# Antibody Fv against a helix-turn-helix DNA-binding domain protein

Target sequence: MSDNQATDGPRFPHVHVELVGQDGNAMSIIGRVAAALRGGGADTREVNQFVNEAMSGDYDNVIATACRWVEVS

Starting Fv, with the heavy chain (HC) and light chain (LC) each numbered sequentially: VH: QVQLQESGPGLVAPSQSLSITCTVSGFSLSQYVINWVRQPPGKGLEWLGMILLKGQPQYNSALKSRLSISKDNSKSQVFLKMNSLHTDDTARYYCARFNAFHLDYWGQGTTVTVSS VL: DIVLTQSPASLSASVGETVTITCRASGNIGFFVAWYQQKQGKSPQLLVYYADILADGVPSRFSGSGSGTQYSLKINSLQPDDFGSYYCQHLIRPQTFGGGTKLEIK

Modelled complex:
């Protein structure tokens, strides 16, 4: 039986970013996730897409976008 | 085509305020963040601040008590105000378009001279 | 706070030479480094972003490199139009520019 955890995981599930205990500023979070994405194999277009998506809303959007793209801890 | 143009007061007395308007065309302020940068004569570039898409400003920490950045998306305008001017605030003031952690288009800048 | 230190502050070179300008960060800034050229009396123009990606229309004799805290801009085979000032930039947190490098004709 398929479980109810469909394939809604982050776009780069092998890229991990630690946010706990780090600078909680929105720009710092976006920068750290973007750097992790590039180091984890995202191309320039994908990095730009992440940055633009994260910046399209408020702080809650930054966090939500980070979780859609990478594994956040 | 992408364009940014600054318009400012030219000459301002010390202790007064300056106000500069950046008018943009060829793109929407709902999709692009604008940064403010200044350059004193013969010196380097100094980042002043930016205004995020939802209208929240961020400022250079050394200047934040004197700065105010706002925008009007419907007029395609971004505004910089700086209070309590000193002669050290004499500079060319630029607005520039943020694109994923770099400034890809710049205005021509407007010179503000702070002098008695 | 991150400080960007450019070196040299000024540099004299002849047409046809190759020069390298460096930008050192006081802490790790990832690859989010941009380089700008500013010709006398003009606005800055983007040359390089993400440390090593050339902006549209920039000649291939320009190249960026680096990682961690150390970044460089290299200009091969200098042309007369390349003289001016160069700035590195980190625009995440803190948002800051290097102090600049003035490149003059020898």

Binding has not been measured; all structures and outcomes here come from a structure prediction model.

## CDR-H3 and the light-chain loops

The first variant is HC Phe101→Trp/LC Tyr50→Arg. In the starting design, HC Phe101 rests against target Met27, Ile30, Gly31 and Val51. LC Tyr50 covers target Thr44, Val47 and Asn48, and hydrogen-bonds to Asn48 and, through its backbone, to Arg38. The prediction is that the pair greatly weakens binding, so the starting design remains the template, the best design so far on which each variant is built. No reliable binding pose emerges. Tryptophan may fit the hydrophobic patch poorly, and arginine may be repelled by target Arg38.

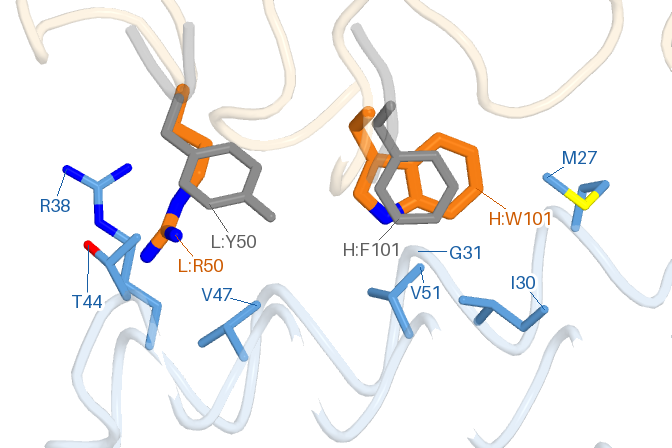
LC Tyr50→Arg/HC Phe101→Trp, with old side chains gray, new ones orange and target residues, including Met27, Arg38 and Val51, blue. Each close-up shows one of several predicted models, with close polar atoms joined by dashes; only those that persist from model to model count as bonds in the text.

LC Phe31→Met/LC Arg93→Gly replaces a ring lying on target Ala35 and Arg38, and an arginine that touches target Asn25 and forms a salt bridge with Asp23. Predicted recognition of the target is poorer than in the template. The methionine retains only Arg38, and the glycine merely grazes target Met27. Reduced packing and the missing charge pair probably both matter.

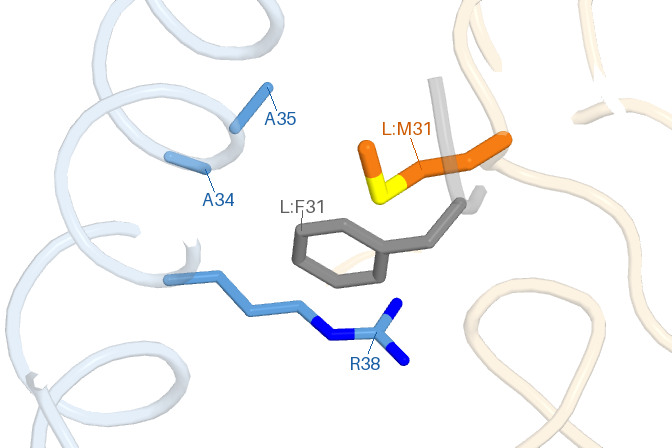
LC Phe31→Met beside target Ala34, Ala35 and Arg38.

In HC Leu52→Gln/HC Lys54→Arg/LC Phe32→Tyr, the original leucine brushes target Met55, the lysine meets Gly57, and the phenylalanine covers Gly31, Ala34 and Ala35. Per the model, binding moves downward. The glutamine has no stable contact, the arginine stays on Gly57, and the tyrosine hydrogen-bonds to the backbone of Gly31 and Ala35. These bonds may not repay the packing lost elsewhere, as HC Met50 leaves target Met27 and LC Ile92 leaves target Gly31.

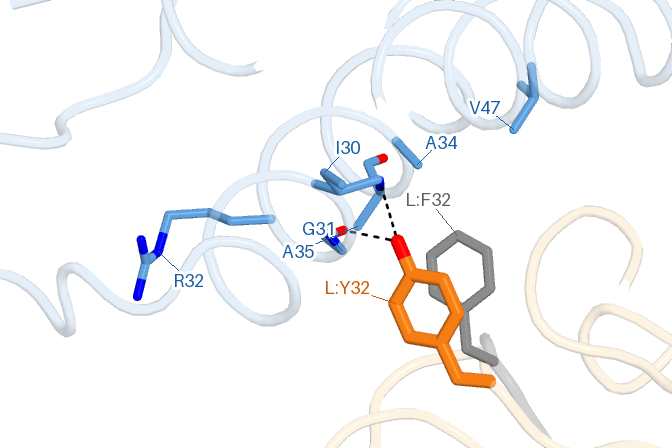
LC Phe32→Tyr with target Gly31, Ala34, Ala35 and their neighbours.

HC Phe101→Tyr/LC Tyr49→Lys/LC Leu91→Gly alters the ring on the hydrophobic patch, along with LC residues that lightly touch target Thr44 and Met27, respectively. Bearing these replacements, the Fv is expected to bind far less strongly. The model cannot place it with confidence. Burying a hydroxyl among nonpolar residues may be costly, and glycine may loosen CDR-L3.

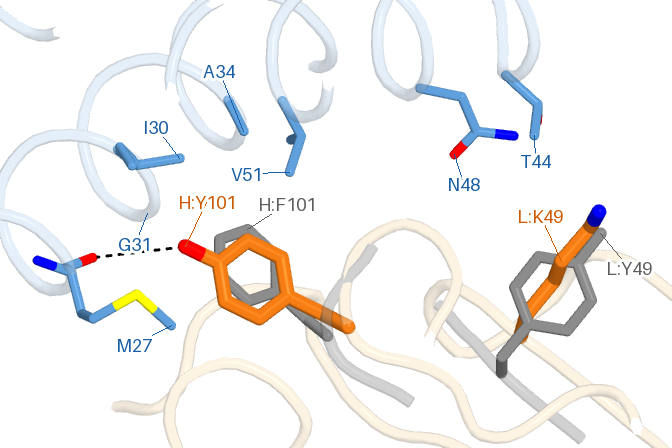
HC Phe101→Tyr/LC Tyr49→Lys near target Met27, Ile30, Thr44 and Val51.

HC Lys54→Arg/HC Ala100→Val enlarges the lysine on target Gly57 and the alanine against target Asn48 and Val51. Computed affinity decreases relative to the template. Both new residues keep the same partners, and LC Phe31 adds target Ala34, so the contacts do not explain the decline.

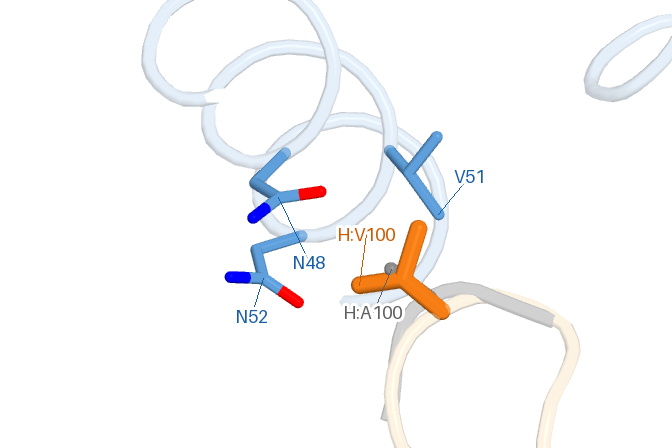
HC Ala100→Val facing target Asn48, Val51 and Asn52.

HC Phe101→Leu/LC Leu91→Phe removes the ring from the hydrophobic patch and adds one where a leucine skims target Met27. With this exchange, the modelled association seems to deteriorate. HC Leu101 reaches target Met27, Val51 and Met55 but loses Ile30 and Gly31, while LC Phe91 remains a glancing contact. HC Ala100 gains a backbone hydrogen bond to target Asn52, but HC Met50 and Lys54 lose their packing. A flat ring at HC 101 plausibly covers the helix at target Gly31 better than a branched side chain.

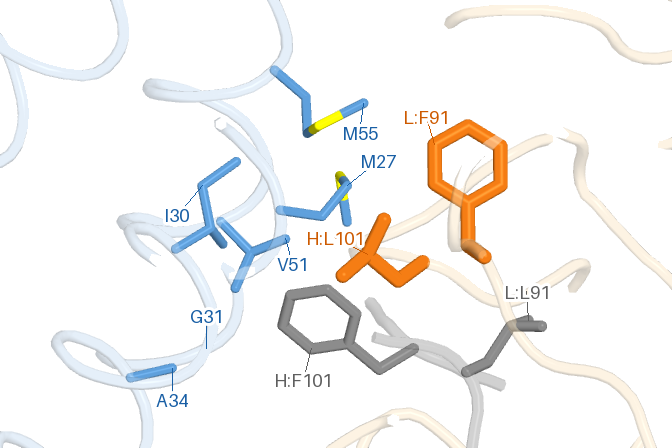
HC Phe101→Leu/LC Leu91→Phe around target Met27, Ile30, Gly31, Val51 and Met55.

LC Tyr50→Val/LC Ile92→Asn replaces the tyrosine spanning target Arg38, Thr44, Val47 and Asn48, and the isoleucine on target Gly31. The expectation is that binding weakens greatly. No dependable pose results. Valine has neither tyrosine's reach nor its hydroxyl, and asparagine makes a nonpolar contact polar; either could contribute.

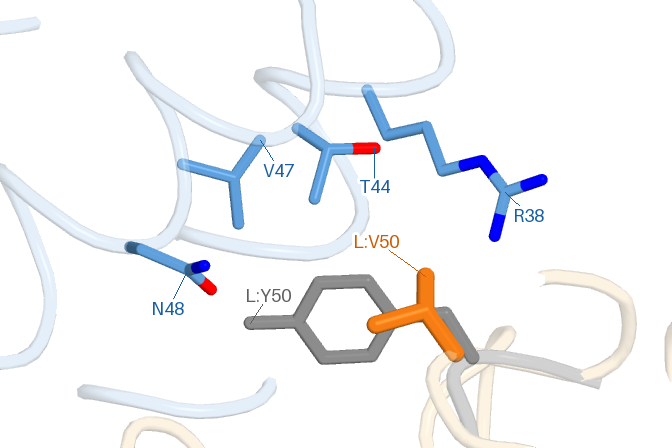
LC Tyr50→Val with target Arg38, Thr44, Val47 and Asn48.

HC Leu53→Tyr/LC Tyr50→Leu/LC Arg93→Pro changes the same tyrosine, plus the leucine on target Ser56 and the arginine paired with target Asp23. In this variant, predicted recognition is poorer. HC Tyr53 finds target Ala26 and Asp58, but LC Leu50 only packs against target Asn48, and LC Pro93 has no lasting partner. The lost hydrogen bonds and salt bridge likely outweigh the new packing.

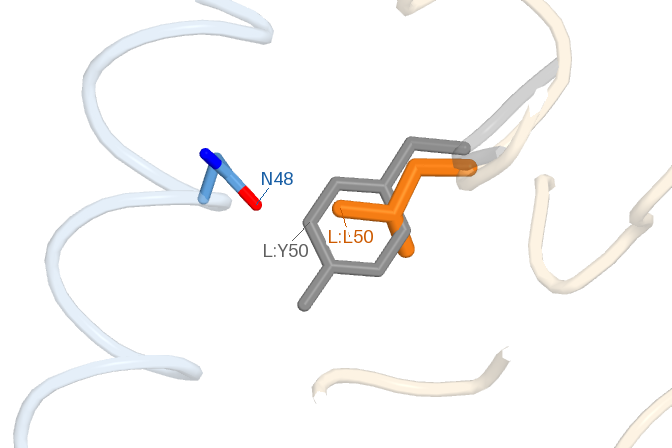
LC Tyr50→Leu beside target Asn48, with the old binder laid onto the new pose.

In LC Tyr49→His/LC Asp52→Tyr, the original framework tyrosine grazes target Thr44, and the aspartate forms a salt bridge with target Arg38. Per the model, binding moves sharply downward. The pose is too uncertain to assign contacts, but removing the negative charge opposite Arg38 is a plausible cause.

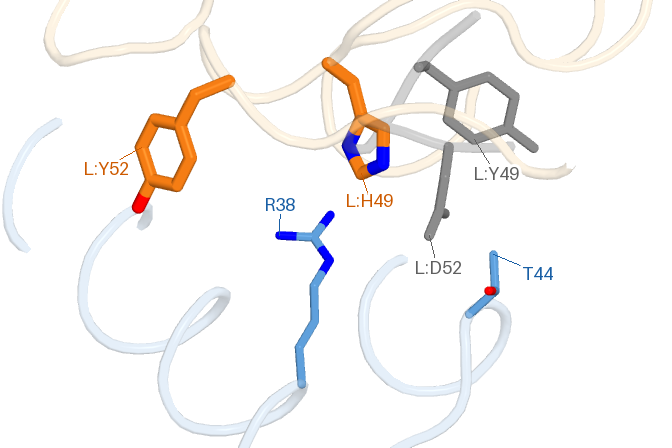
LC Tyr49→His/LC Asp52→Tyr near target Arg38 and Thr44.

HC Ala100→Val/LC Phe31→Tyr adds bulk to the alanine on target Asn48 and Val51, and a hydroxyl to the ring on target Ala35 and Arg38. With both replacements, the Fv is predicted to bind much less strongly. It has no convincing pose. The same valine still allows one alongside HC Lys54→Arg, which suggests that the tyrosine, or this pairing, adds to the loss.

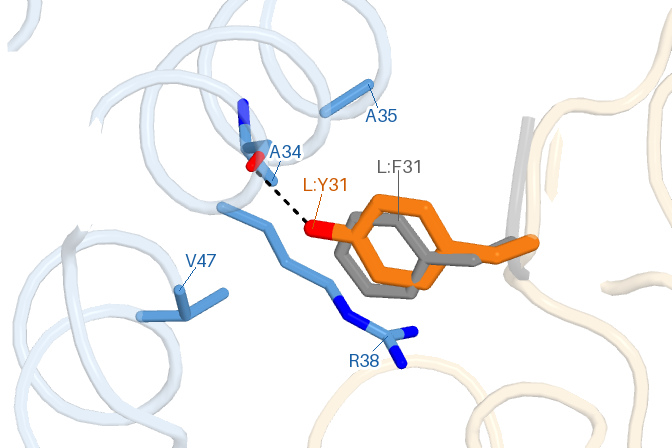
LC Phe31→Tyr with target Ala34, Ala35, Arg38 and Val47.

## The heavy-chain loops and the CDR-L2 flank

HC Ile34→Val/HC Leu53→Pro/HC Gln58→Phe changes an isoleucine with no stable target contact, the leucine on target Ser56, and a glutamine that brushes target Asn25 and Met27. Computed affinity increases, and this variant becomes the template. The proline keeps Ser56, while neither the valine nor the phenylalanine steadily engages the target. HC Ala100 gains a backbone hydrogen bond to target Asn52, although LC Ile92 leaves target Gly31 and LC Arg93 loses its salt bridge. Proline may stiffen CDR-H2 in a useful shape, but the contacts give no clear explanation and no single replacement can take the credit.

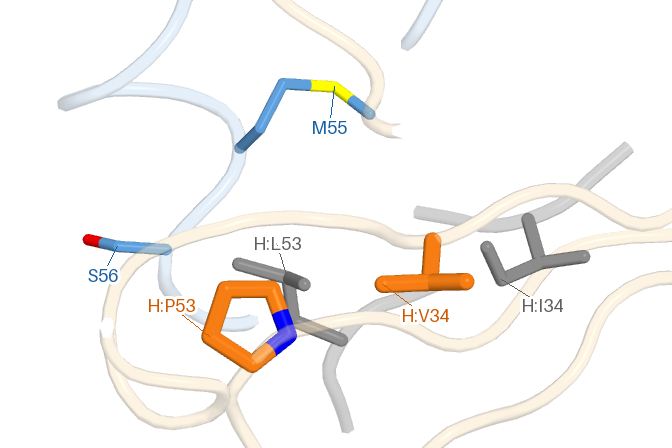
HC Leu53→Pro/HC Ile34→Val with target Met55 and Ser56.

HC Phe101→Asp/LC Tyr49→Ser removes the ring on the hydrophobic patch and a tyrosine that now rests on target Thr44. With this pair, the modelled association seems to deteriorate severely. No trustworthy pose is found. Aspartate would probably have to shed water with no compensating charge among target Met27, Ile30 and Val51, and serine may fall short of Thr44.

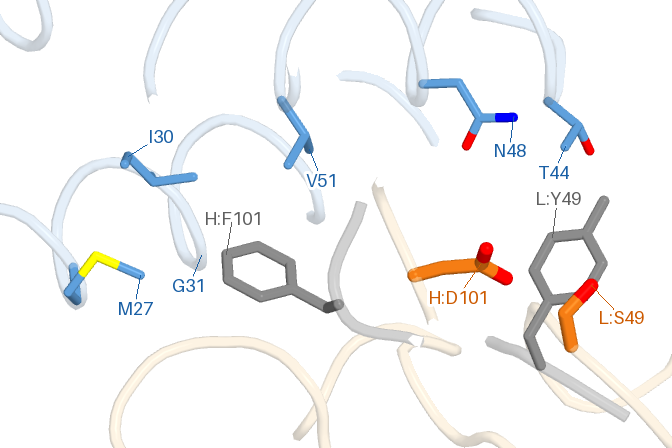
HC Phe101→Asp/LC Tyr49→Ser near target Met27, Ile30, Thr44 and Val51.

HC Tyr32→His/LC Tyr49→Arg replaces a tyrosine that just reaches target Asn52 and the one on target Thr44. The prediction is that this weakens binding. The histidine has no stable contact, and the arginine only skims target Thr44 and Asn48. LC Ile53 picks up Thr44, but apparently does not make up for the lost tyrosine contacts.

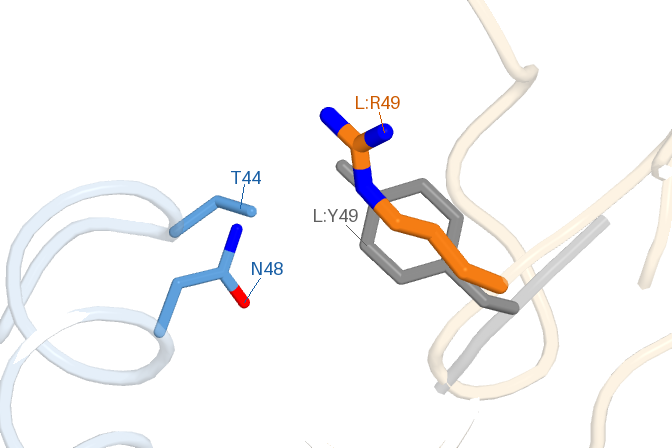
LC Tyr49→Arg beside target Thr44 and Asn48.

In HC Leu52→Phe/HC Lys54→His/HC Phe98→Tyr, the template's leucine lies on target Met55, its lysine on Gly57, and its phenylalanine on Val51 and Met55. Predicted recognition is poorer than in the template. HC Phe52 adds target Met27, and HC His54 adds target Asp58 and a hydrogen bond to the Gly57 backbone. However, HC Tyr98 loses target Val51, HC Ala100 loses its bond to Asn52, and LC Ile92 leaves Met27. Gains at the rim may be coming at the centre's expense.

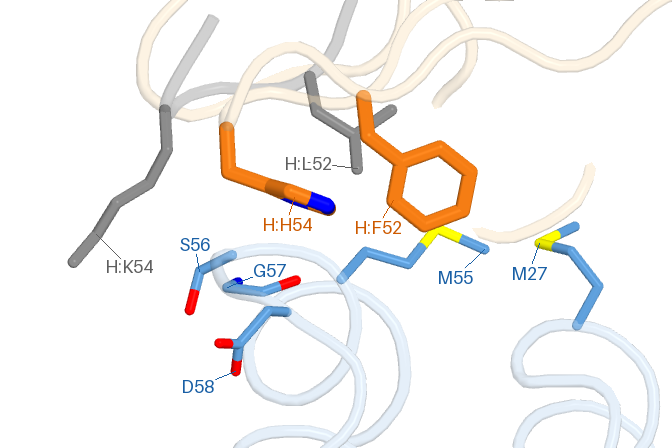
HC Lys54→His/HC Leu52→Phe with target Met27 and Met55 through Asp58.

HC Phe101→Ile/LC Asp52→Gly/LC Ile92→Tyr alters the ring on the hydrophobic patch, the charge partner of target Arg38, and an isoleucine now seated on target Met27. Bearing these replacements, the Fv is expected to bind far less strongly. Its placement is unresolved, perhaps because aromatic packing and a salt bridge disappear together.

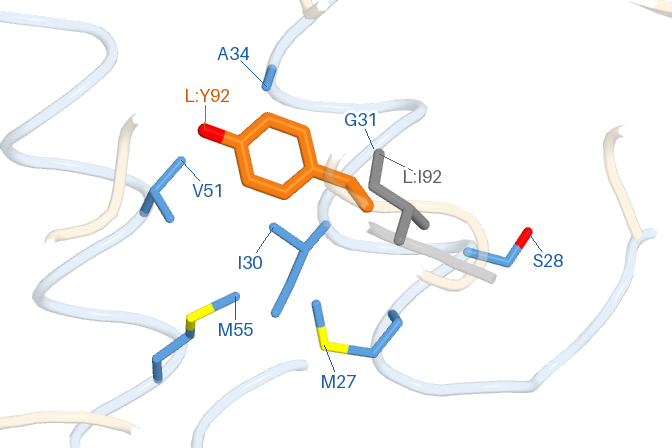
LC Ile92→Tyr near target Met27, Ser28, Ile30 and Gly31.

HC Lys54→Ala/HC Gln56→Ile replaces the lysine on target Gly57 and a glutamine with no lasting target contact. Computed affinity increases, and both replacements join the template. HC Ala54 forms a backbone-to-backbone hydrogen bond with target Ser56, and HC Ile56 lies against target Asp58. HC Met50 also gains target Met55, and LC Ile53 gains target Thr44. The shorter side chain may let CDR-H2 settle closer while isoleucine supplies packing, though their effects cannot be separated.

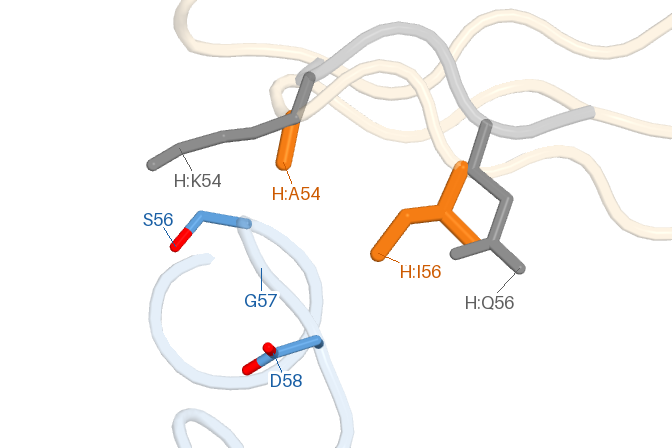
HC Lys54→Ala/HC Gln56→Ile facing target Ser56, Gly57 and Asp58.

## CDR-L3 and the target loop around Asp23

HC Asn99→Asp/LC Arg93→Gly changes an asparagine hydrogen-bonded to target Asn52, and the arginine that touches target Asn25 and, in this template, again pairs with Asp23. With these replacements, the modelled association seems to deteriorate. The aspartate preserves the hydrogen bond, but the glycine only brushes target Met27. Losing the arginine's contacts is the likelier cause, although the added negative charge may also matter.

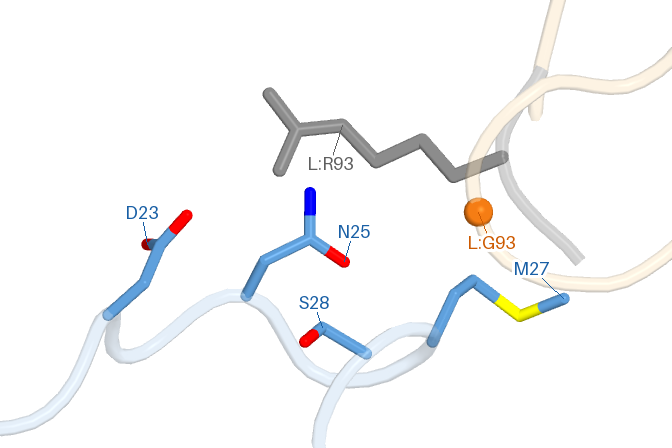
LC Arg93→Gly with target Asp23, Asn25, Met27 and Ser28.

LC Ile53→Val/LC Ile92→Tyr/LC Arg93→Gly replaces the same arginine and the isoleucines on target Thr44 and Met27, respectively. The expectation is that binding weakens. The tyrosine covers target Met27 and Gly31, but the valine hardly reaches Thr44 and the glycine has no stable contact. Extra aromatic packing apparently cannot offset these losses.

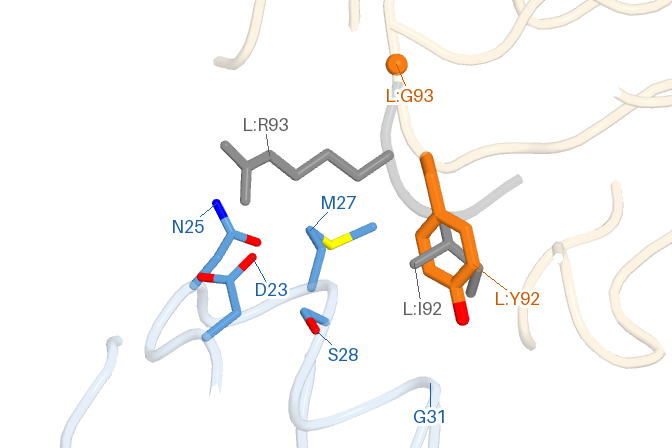
LC Ile92→Tyr/LC Arg93→Gly near target Asp23, Asn25, Met27 and Gly31.

## The whole interface

The best design carries HC Ile34→Val/Leu53→Pro/Lys54→Ala/Gln56→Ile/Gln58→Phe with an unchanged LC. It is predicted to bind far better than the starting design, and its interface is modelled with confidence.

Final sequence: VH: QVQLQESGPGLVAPSQSLSITCTVSGFSLSQYVVNWVRQPPGKGLEWLGMILPAGIPFYNSALKSRLSISKDNSKSQVFLKMNSLHTDDTARYYCARFNAFHLDYWGQGTTVTVSS VL: DIVLTQSPASLSASVGETVTITCRASGNIGFFVAWYQQKQGKSPQLLVYYADILADGVPSRFSGSGSGTQYSLKINSLQPDDFGSYYCQHLIRPQTFGGGTKLEIK

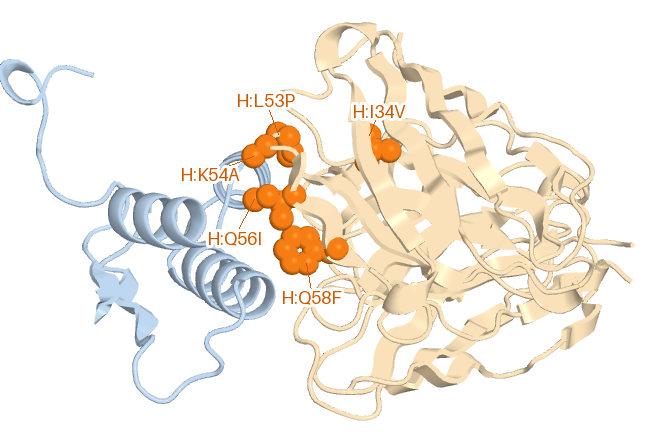
The final complex, with the target pale blue, the binder pale orange and side chains that differ from the start as orange spheres.

Every variant combines replacements, so preferences at individual positions are inferences. At the centre, the predictions favor nonpolar rings: HC Phe101 on target Met27, Ile30, Gly31 and Val51, and HC Phe98 on target Val51 and Met55. Between them, polar HC Asn99 and the backbone of small HC Ala100 hydrogen-bond to target Asn52.

On the LC, they favor Phe31 and Phe32 along the target helix from Gly31 to Arg38, Tyr49 and Ile53 at target Thr44, and Tyr50 for both broad packing and a hydrogen bond to target Asn48. Charged residues face opposite charges, LC Asp52 at target Arg38 and LC Arg93 at target Asp23.

Both predicted gains involve CDR-H2, where compact HC Pro53 and Ala54 and nonpolar HC Ile56 follow target Ser56 through Asp58. The predictions argue against larger side chains at HC 54 or 100, replacing HC Phe101 or LC Tyr49 and Tyr50, adding hydroxyls to the contacting phenylalanines, and giving up the charged partners of target Arg38 and Asp23.